# Exploring a minibinder interface on a plant phosphotransfer protein

The target was a histidine-containing phosphotransfer protein from a flowering plant (Mesangiospermae). The site lay almost entirely on its helices, where a hydrophobic patch was bordered by polar and charged side chains. All structures and binding outcomes here were computational predictions, and none was measured experimentally.

Target sequence: MALAALKAQLKGFVQSLIDEGILDRQFYQVQALQDTNNPRFVVEVITMFFNGSRVTLIELTKYLDQHSVNYGKVNDYVHQLKGSCLSIGAHRMKLACLDLRHACDGNHKEGQGQEMRSIQWSLSASIEDLLGLIKWCLLALNRIKHEYYHLQSKLETVVQVSVGHIWRRESFPMRPGNNGSRASVILHLPPGLSIEFL

Starting minibinder, 84 residues: DDDDDDDILDEALEYLEAFPNFFNSTMRVLKSRLKKVKDDDDDDALEELLEYASTVGYVLDKMYQLALRKVEDEEDEIEERRRR

Structure prediction before any mutation:
Amino acid sequence: MALAALKAQLKGFVQSLIDEGILDRQFYQVQALQDTNNPRFVVEVITMFFNGSRVTLIELTKYLDQHSVNYGKVNDYVHQLKGSCLSIGAHRMKLACLDLRHACDGNHKEGQGQEMRSIQWSLSASIEDLLGLIKWCLLALNRIKHEYYHLQSKLETVVQVSVGHIWRRESFPMRPGNNGSRASVILHLPPGLSIEFL
Amino acid sequence: DDDDDDDILDEALEYLEAFPNFFNSTMRVLKSRLKKVKDDDDDDALEELLEYASTVGYVLDKMYQLALRKVEDEEDEIEERRRR
């Protein structure tokens, strides 16, 4: 397969992700940093993003599963995740981070969050109202996880096209005994892109 | 209008303010891997990790320079508009 055809295919695929709002134009700026000194720059950025995001999402899941949720910690982690999304152009995932941050602000900060807690103390405000706020945070986290996996699936294609020339030259056509599992799709990803959340 | 110029610059600054979050996320992964390598007392794994850390440093520097350039470009554009 000609290199020029691979580059055109990659450009079209990235444009489609931007048209769908999965990425934004910041990703073009990241692509523009790739040069002869580091010809795998975009792949390394993607790998670093998913490795860091995975760790952050594990922590978010842990804190939101606790009996008494520390919304300050949740807000700190979601702020970090949002910043990483902005840095690489992960637009739809960034929007999901904003949803979770907004939910945390409603439960933690003064104003509506503080006012709601005061009402709960003075009137034994309905547990359904408090559970509703926790449920909203959990729904927002699940949306972030969905956008994480969706982006990972799409950027797996970007990675394969970017390095497919190298991997296809070095791969044997024959691995039938190893090819029957779900892990075979994951084997084409950099190691940091294939680890599932716990 | 000066208010419009401030809004444009604020948007560019958002990218610069986001970089520490990307950096910290990446450093958390490196710190976790270093702790595991130290606990396992694996010299080969340590050497491999230091080589990866060099790659991480290069990538982070480039991403930081990208964020700085976005702010500098907007400042230059605003100043050019004001000079007429």

The binder laid two helices across this site. On the first, F22 sat among target M48, F49, S84, S87 and I88, while binder A18 and N21 covered the area around target G83. The second helix ran from target E44 and M48, past F41, toward Q29 and Q26. Each variant was made from the best design so far, the baseline, and compared with it.

## 1. K62R

The K62R variant was predicted to bind the target far less tightly than the baseline. K62, on the binder's second helix, had rested against target F41, and with arginine the binder could no longer be placed reliably. Since the positive charge was retained, the likelier difficulty was shape: the broad guanidinium group may have fitted poorly where a slender lysine had lain. Lysine stayed.

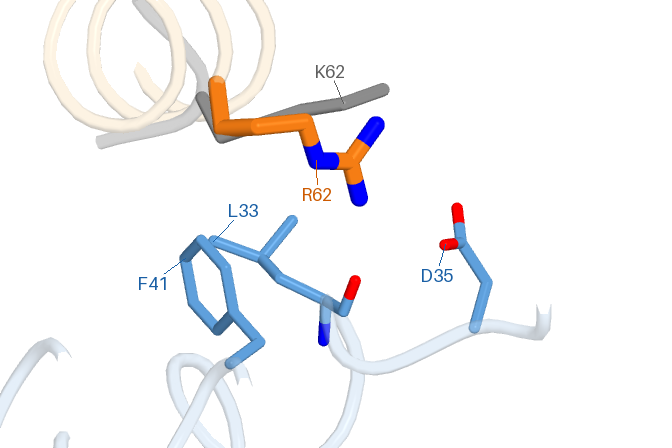
K62R is overlaid on the earlier pose near target L33, D35 and F41, with the old side chain gray, the new one orange and target residues blue. The close-ups each come from a single predicted structure, whose polar contacts are dashed; a bond that most other predictions lack is treated as absent in the text.

## 2. A18G

In the prediction, A18G seemed inconsequential for binding. Alanine, on the first helix, had touched target G83 and L86, whereas glycine made a backbone hydrogen bond to target S87. Binder E14 also lost its packing against target L86. The new bond may have offset the lost packing, but with no net gain the change was not kept.

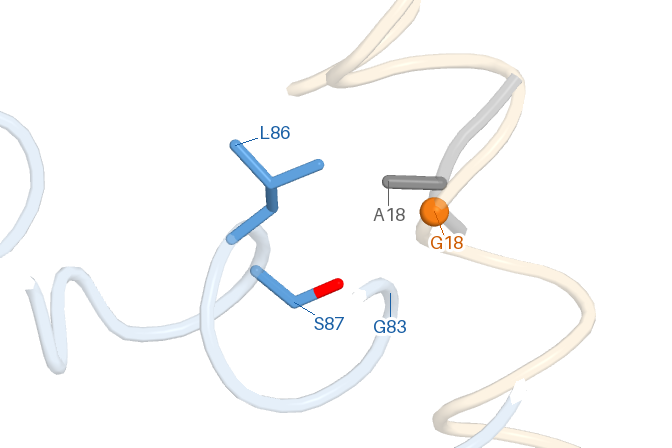
A18G is shown beside target G83, L86 and S87.

## 3. M63S

Against the target, the M63S variant was computed to perform far worse than the baseline. M63 had reached from the second helix to target V30, F41 and S87, and the serine variant gave no dependable arrangement of the complex. A short, polar side chain probably could not fill the largely hydrophobic space that methionine had occupied. The baseline stood.

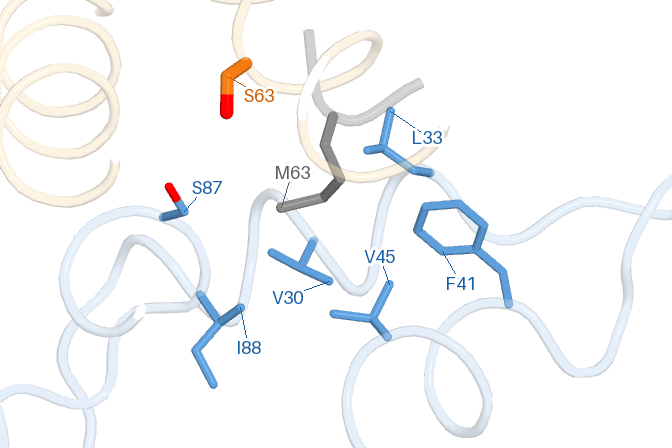
M63S is superimposed on the earlier pose among target V30, L33, F41 and S87.

## 4. R28K

Introducing R28K left the binder's predicted affinity essentially unchanged. R28, on the first helix, had lain against target V55 and hydrogen-bonded to target Q80. Lysine kept the hydrogen bond and gave up the packing, which suggested that the V55 contact contributed little. The change was not carried forward.

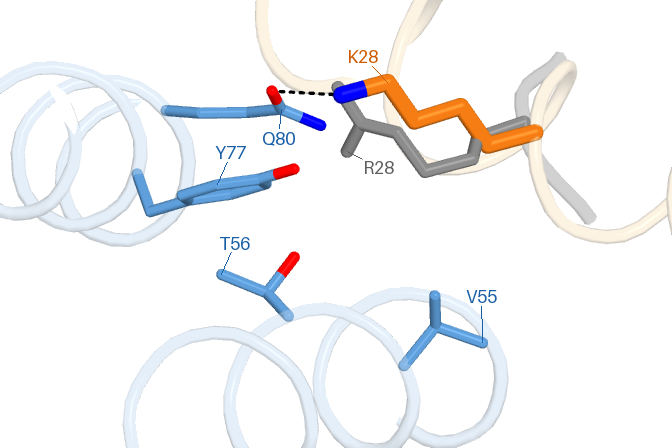
R28K is shown with target V55, T56, Y77 and Q80.

## 5. T55I

Once T55I was introduced, the modelled interaction weakened sharply. Binder T55, on the second helix, had sat against target E44, and with isoleucine the binder's position became uncertain. The change replaced a hydroxyl with hydrocarbon beside a carboxylate, which plausibly deprived that charged group of a polar neighbor or of water. Threonine was retained.

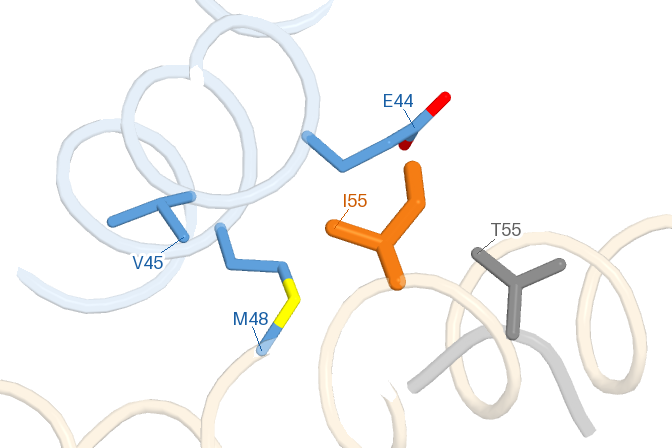
T55I is laid onto the earlier pose beside target E44, V45 and M48.

## 6. R28Q

The R28Q variant was expected to bind more tightly than the baseline. Glutamine preserved the hydrogen bond to target Q80 and lost the contact with target V55, just as lysine had, so the contacts alone did not explain the gain. One reading is that this spot preferred a neutral hydrogen-bonding group to either positively charged one. This variant became the baseline.

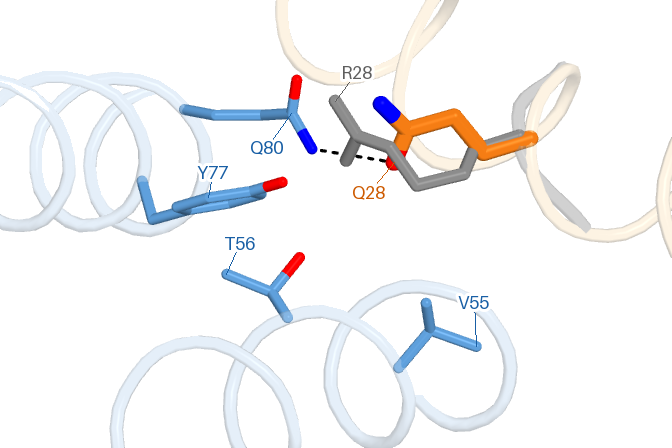
R28Q is shown near target V55, T56, Y77 and Q80.

## 7. N21D and E72D

Placed together in the baseline, N21D and E72D seemed highly unfavorable to predicted binding. N21, on the first helix, had nestled against target H79, Q80 and G83, while E72, on the second, had made no consistent contact. The variant yielded no trustworthy complex to inspect. A new charge at the interface could have mattered, as could aspartate's weaker tendency to form a helix, but neither change could be singled out. Both were set aside.

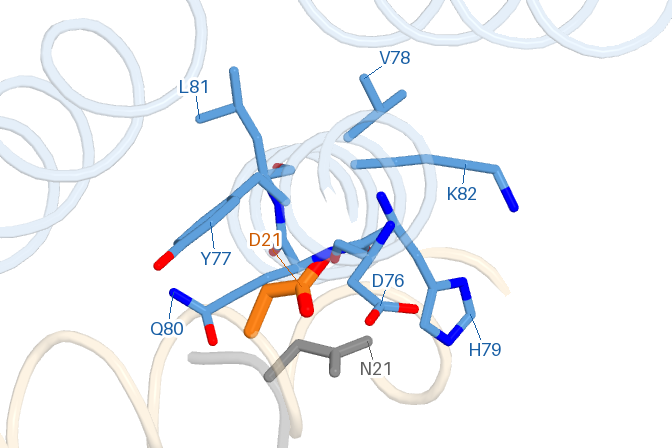
N21D is overlaid on the earlier pose along target D76 to K82, including H79 and Q80.

## 8. A18Q

The A18Q variant performed far worse than the baseline in the prediction. The alanine methyl had fitted against target G83 and L86, and with glutamine no convincing binding position emerged. A glycine such as G83 lets a neighboring helix approach closely, so there was probably too little room for the longer side chain. Alanine stayed.

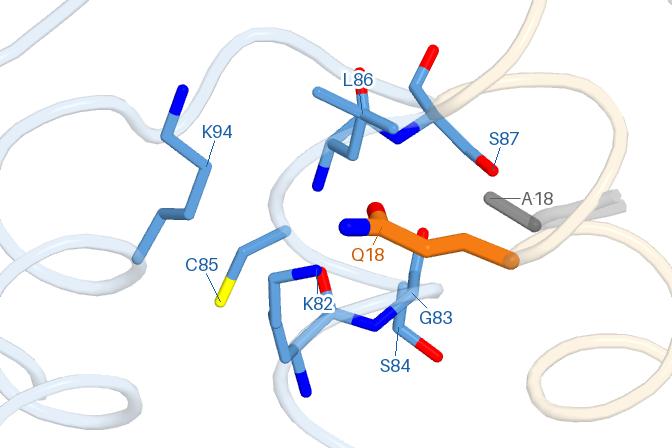
A18Q is superimposed on the earlier pose near target K82, G83, L86 and S87.

## 9. T55R

Introducing T55R increased the binder's predicted affinity. Where threonine had simply rested against target E44, arginine formed a salt bridge with it. Alongside the isoleucine result, this suggested that the position could accept a larger residue if its chemistry complemented the acid. T55R joined R28Q in the baseline.

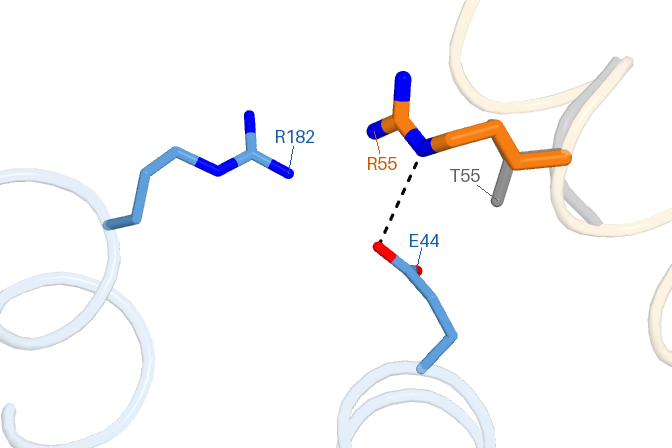
T55R is shown with target E44 and R182.

## 10. N21D and Y52E

Once N21D and Y52E were introduced, the computed interaction strengthened. In the baseline, binder N21 had hydrogen-bonded to the backbone of target H79. Aspartate lost that bond, stayed against target H79, Q80 and G83, and gained a backbone hydrogen bond to target S84. On the second helix, Y52 had only grazed target E44, T47, M48 and N51, and glutamate there made no lasting contact.

The gain could have come from the rearranged hydrogen bonding, the removal of a poorly engaged ring, or both. N21D had fared very differently alongside E72D and was never tested alone, so the credit belonged to the pair. Both changes were carried forward.

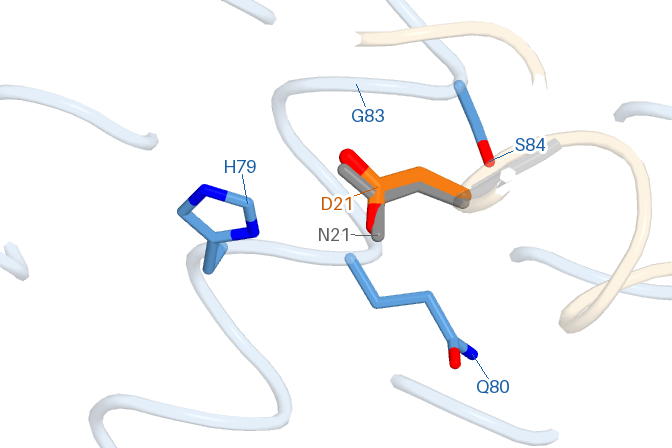
N21D is shown against target H79, Q80, G83 and S84.

## 11. A18G

On the updated baseline, the A18G variant was predicted to bind less tightly. Alanine's packing against target G83 and L86 gave way to glancing contact with target G83, S84 and S87. Elsewhere, binder E14 gained a salt bridge to target K82 and binder M63 reached target V45, evidently without making up the loss.

The hydrogen bond to target S87 seen in the earlier glycine variant did not appear, which may explain why a once neutral change now carried a cost. Alanine was kept.

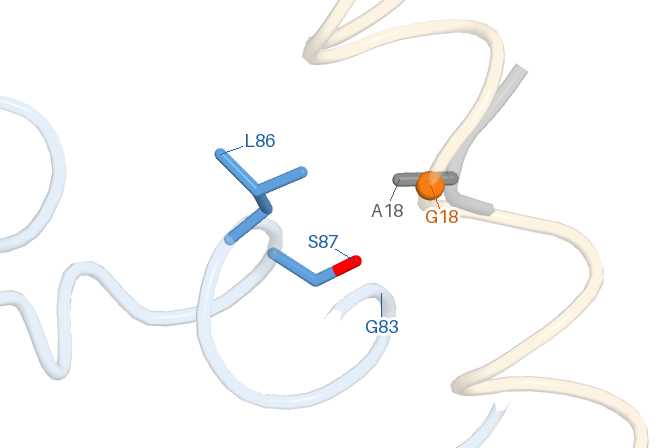
A18G is shown facing target G83, L86 and S87.

## 12. K62W

As modelled, K62W seemed strongly unfavorable to binding. Lysine had lain against target F41, and although an indole can pack well on a phenyl ring, the tryptophan variant had no well-defined placement. Both arginine and tryptophan had now fared badly here, consistent with a space too narrow for broad, flat groups. The change was discarded.

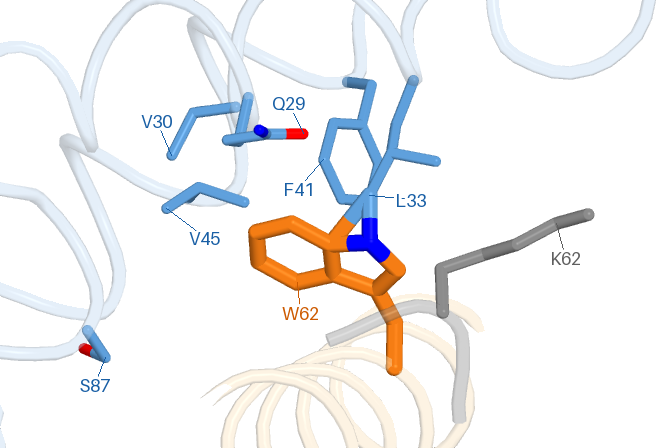
K62W is laid onto the earlier pose among target V30, L33, F41 and V45.

## 13. D1S and S25A

Against the target, the variant with D1S and S25A was computed to perform on par with the baseline. Binder residue 1, in a terminal loop, had no stable contact in either form. On the first helix, S25 had hydrogen-bonded to the backbone of target G52 and touched target Q80, and alanine kept only the Q80 contact. Binder D21 also lost its packing against target H79. The serine's hydrogen bond therefore looked dispensable, although alanine's preference for helices or the accompanying change could have masked a cost. Neither change was adopted.

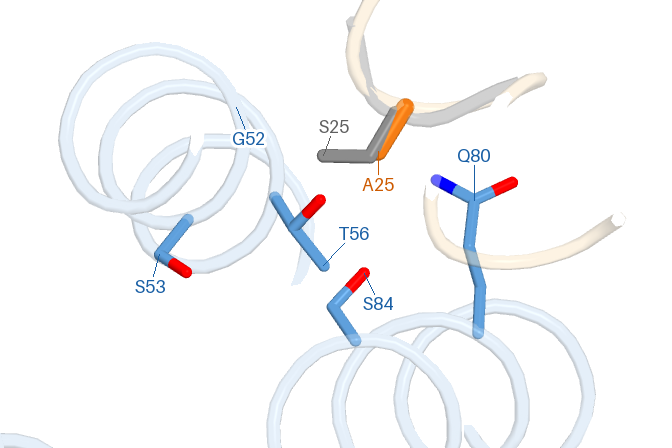
S25A is shown near target G52, S53 and Q80.

## 14. Y58H

Introducing Y58H left the predicted affinity about where it had been. Y58, on the second helix, had leaned on target N38 and F41, whereas histidine hydrogen-bonded to N38. Binder K62 picked up a contact with target L33, and binder V59 lost its contact with target V45. These exchanges appeared to balance, and tyrosine remained.

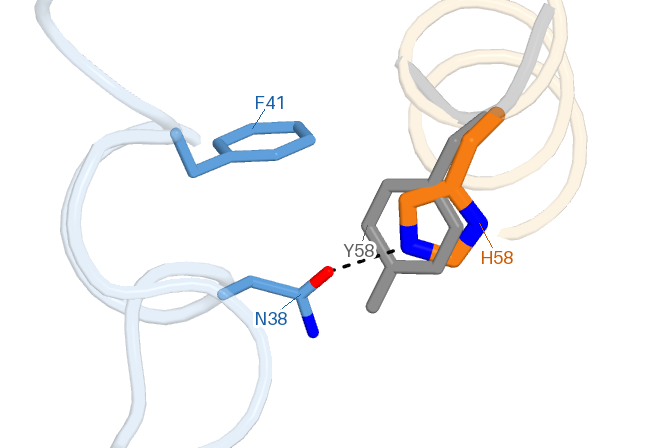
Y58H is shown beside target N38 and F41.

## 15. Y58F

With Y58F in place, the modelled interaction persisted at much the same strength. Phenylalanine still touched target N38 but no longer F41, while binder V59 gained contact with target E44. Together with the histidine result, this implied that neither the tyrosine hydroxyl nor this position's contact with F41 was essential. The baseline was unchanged.

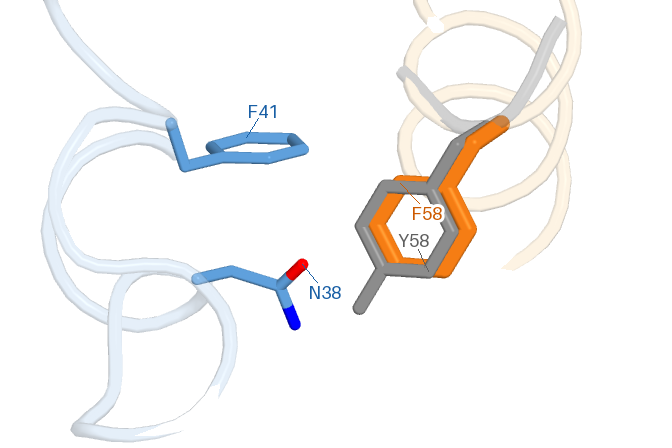
Y58F is shown with target N38 and F41.

## 16. A18D and Y58F

The variant combining A18D and Y58F was expected to bind far less tightly than the baseline. Binder A18 had sat against target G83 and L86, and binder Y58 against target N38 and F41, but the new complex was too uncertain to interpret. Because Y58F alone had been neutral on this baseline, A18D was the probable cause. Aspartate would have pushed both bulk and charge into a close approach between helices. Neither change was kept.

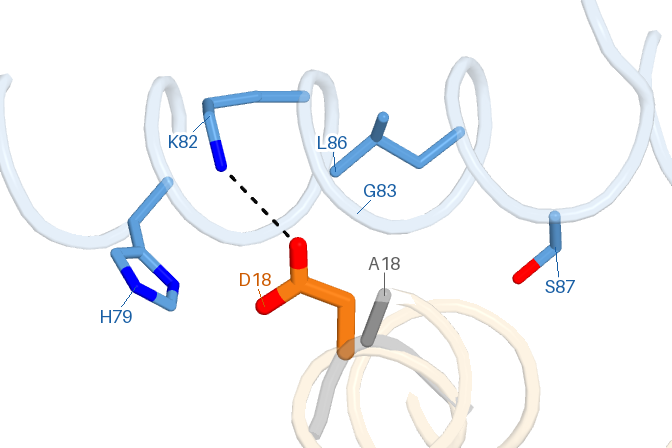
A18D is overlaid on the earlier pose near target K82, G83, L86 and S87.

## The final design and what the predictions favored

The best design was variant 10, carrying N21D, R28Q, Y52E and T55R. It was predicted to bind far better than the starting design, with a confidently modelled interface.

Final sequence: DDDDDDDILDEALEYLEAFPDFFNSTMQVLKSRLKKVKDDDDDDALEELLEEASRVGYVLDKMYQLALRKVEDEEDEIEERRRR

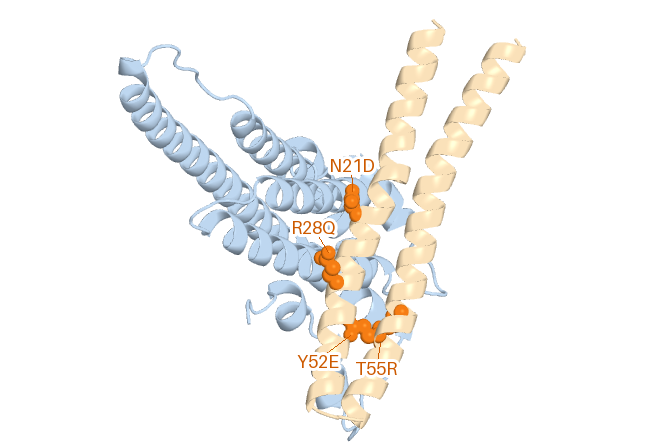
The whole final complex is shown with the target pale blue, the binder pale orange and side chains that differ from the start as orange spheres.

The predictions favored a binder that kept the target's hydrophobic patch covered. Binder F22, V56, V59, L60 and M63 formed that core over target F41, V45, M48 and their neighbors. Of these, only M63 was varied, and its long, nonpolar side chain was much preferred to serine. Fit also appeared critical at binder position 18, where alanine matched or beat every alternative, and at 62, where lysine far outperformed broader side chains.

Around this core, the predictions favored polar residues suited to their partners: arginine at binder position 55 for target E44, and neutral glutamine at 28 for target Q80. Binder D21 and E52 were supported only as a pair. Binder position 58 tolerated other aromatic rings, and 25 appeared to accept alanine. The changes to avoid, by these predictions, were added bulk or charge opposite target G83, a wide group at binder position 62, a small polar residue at 63, and a branched hydrocarbon beside target E44.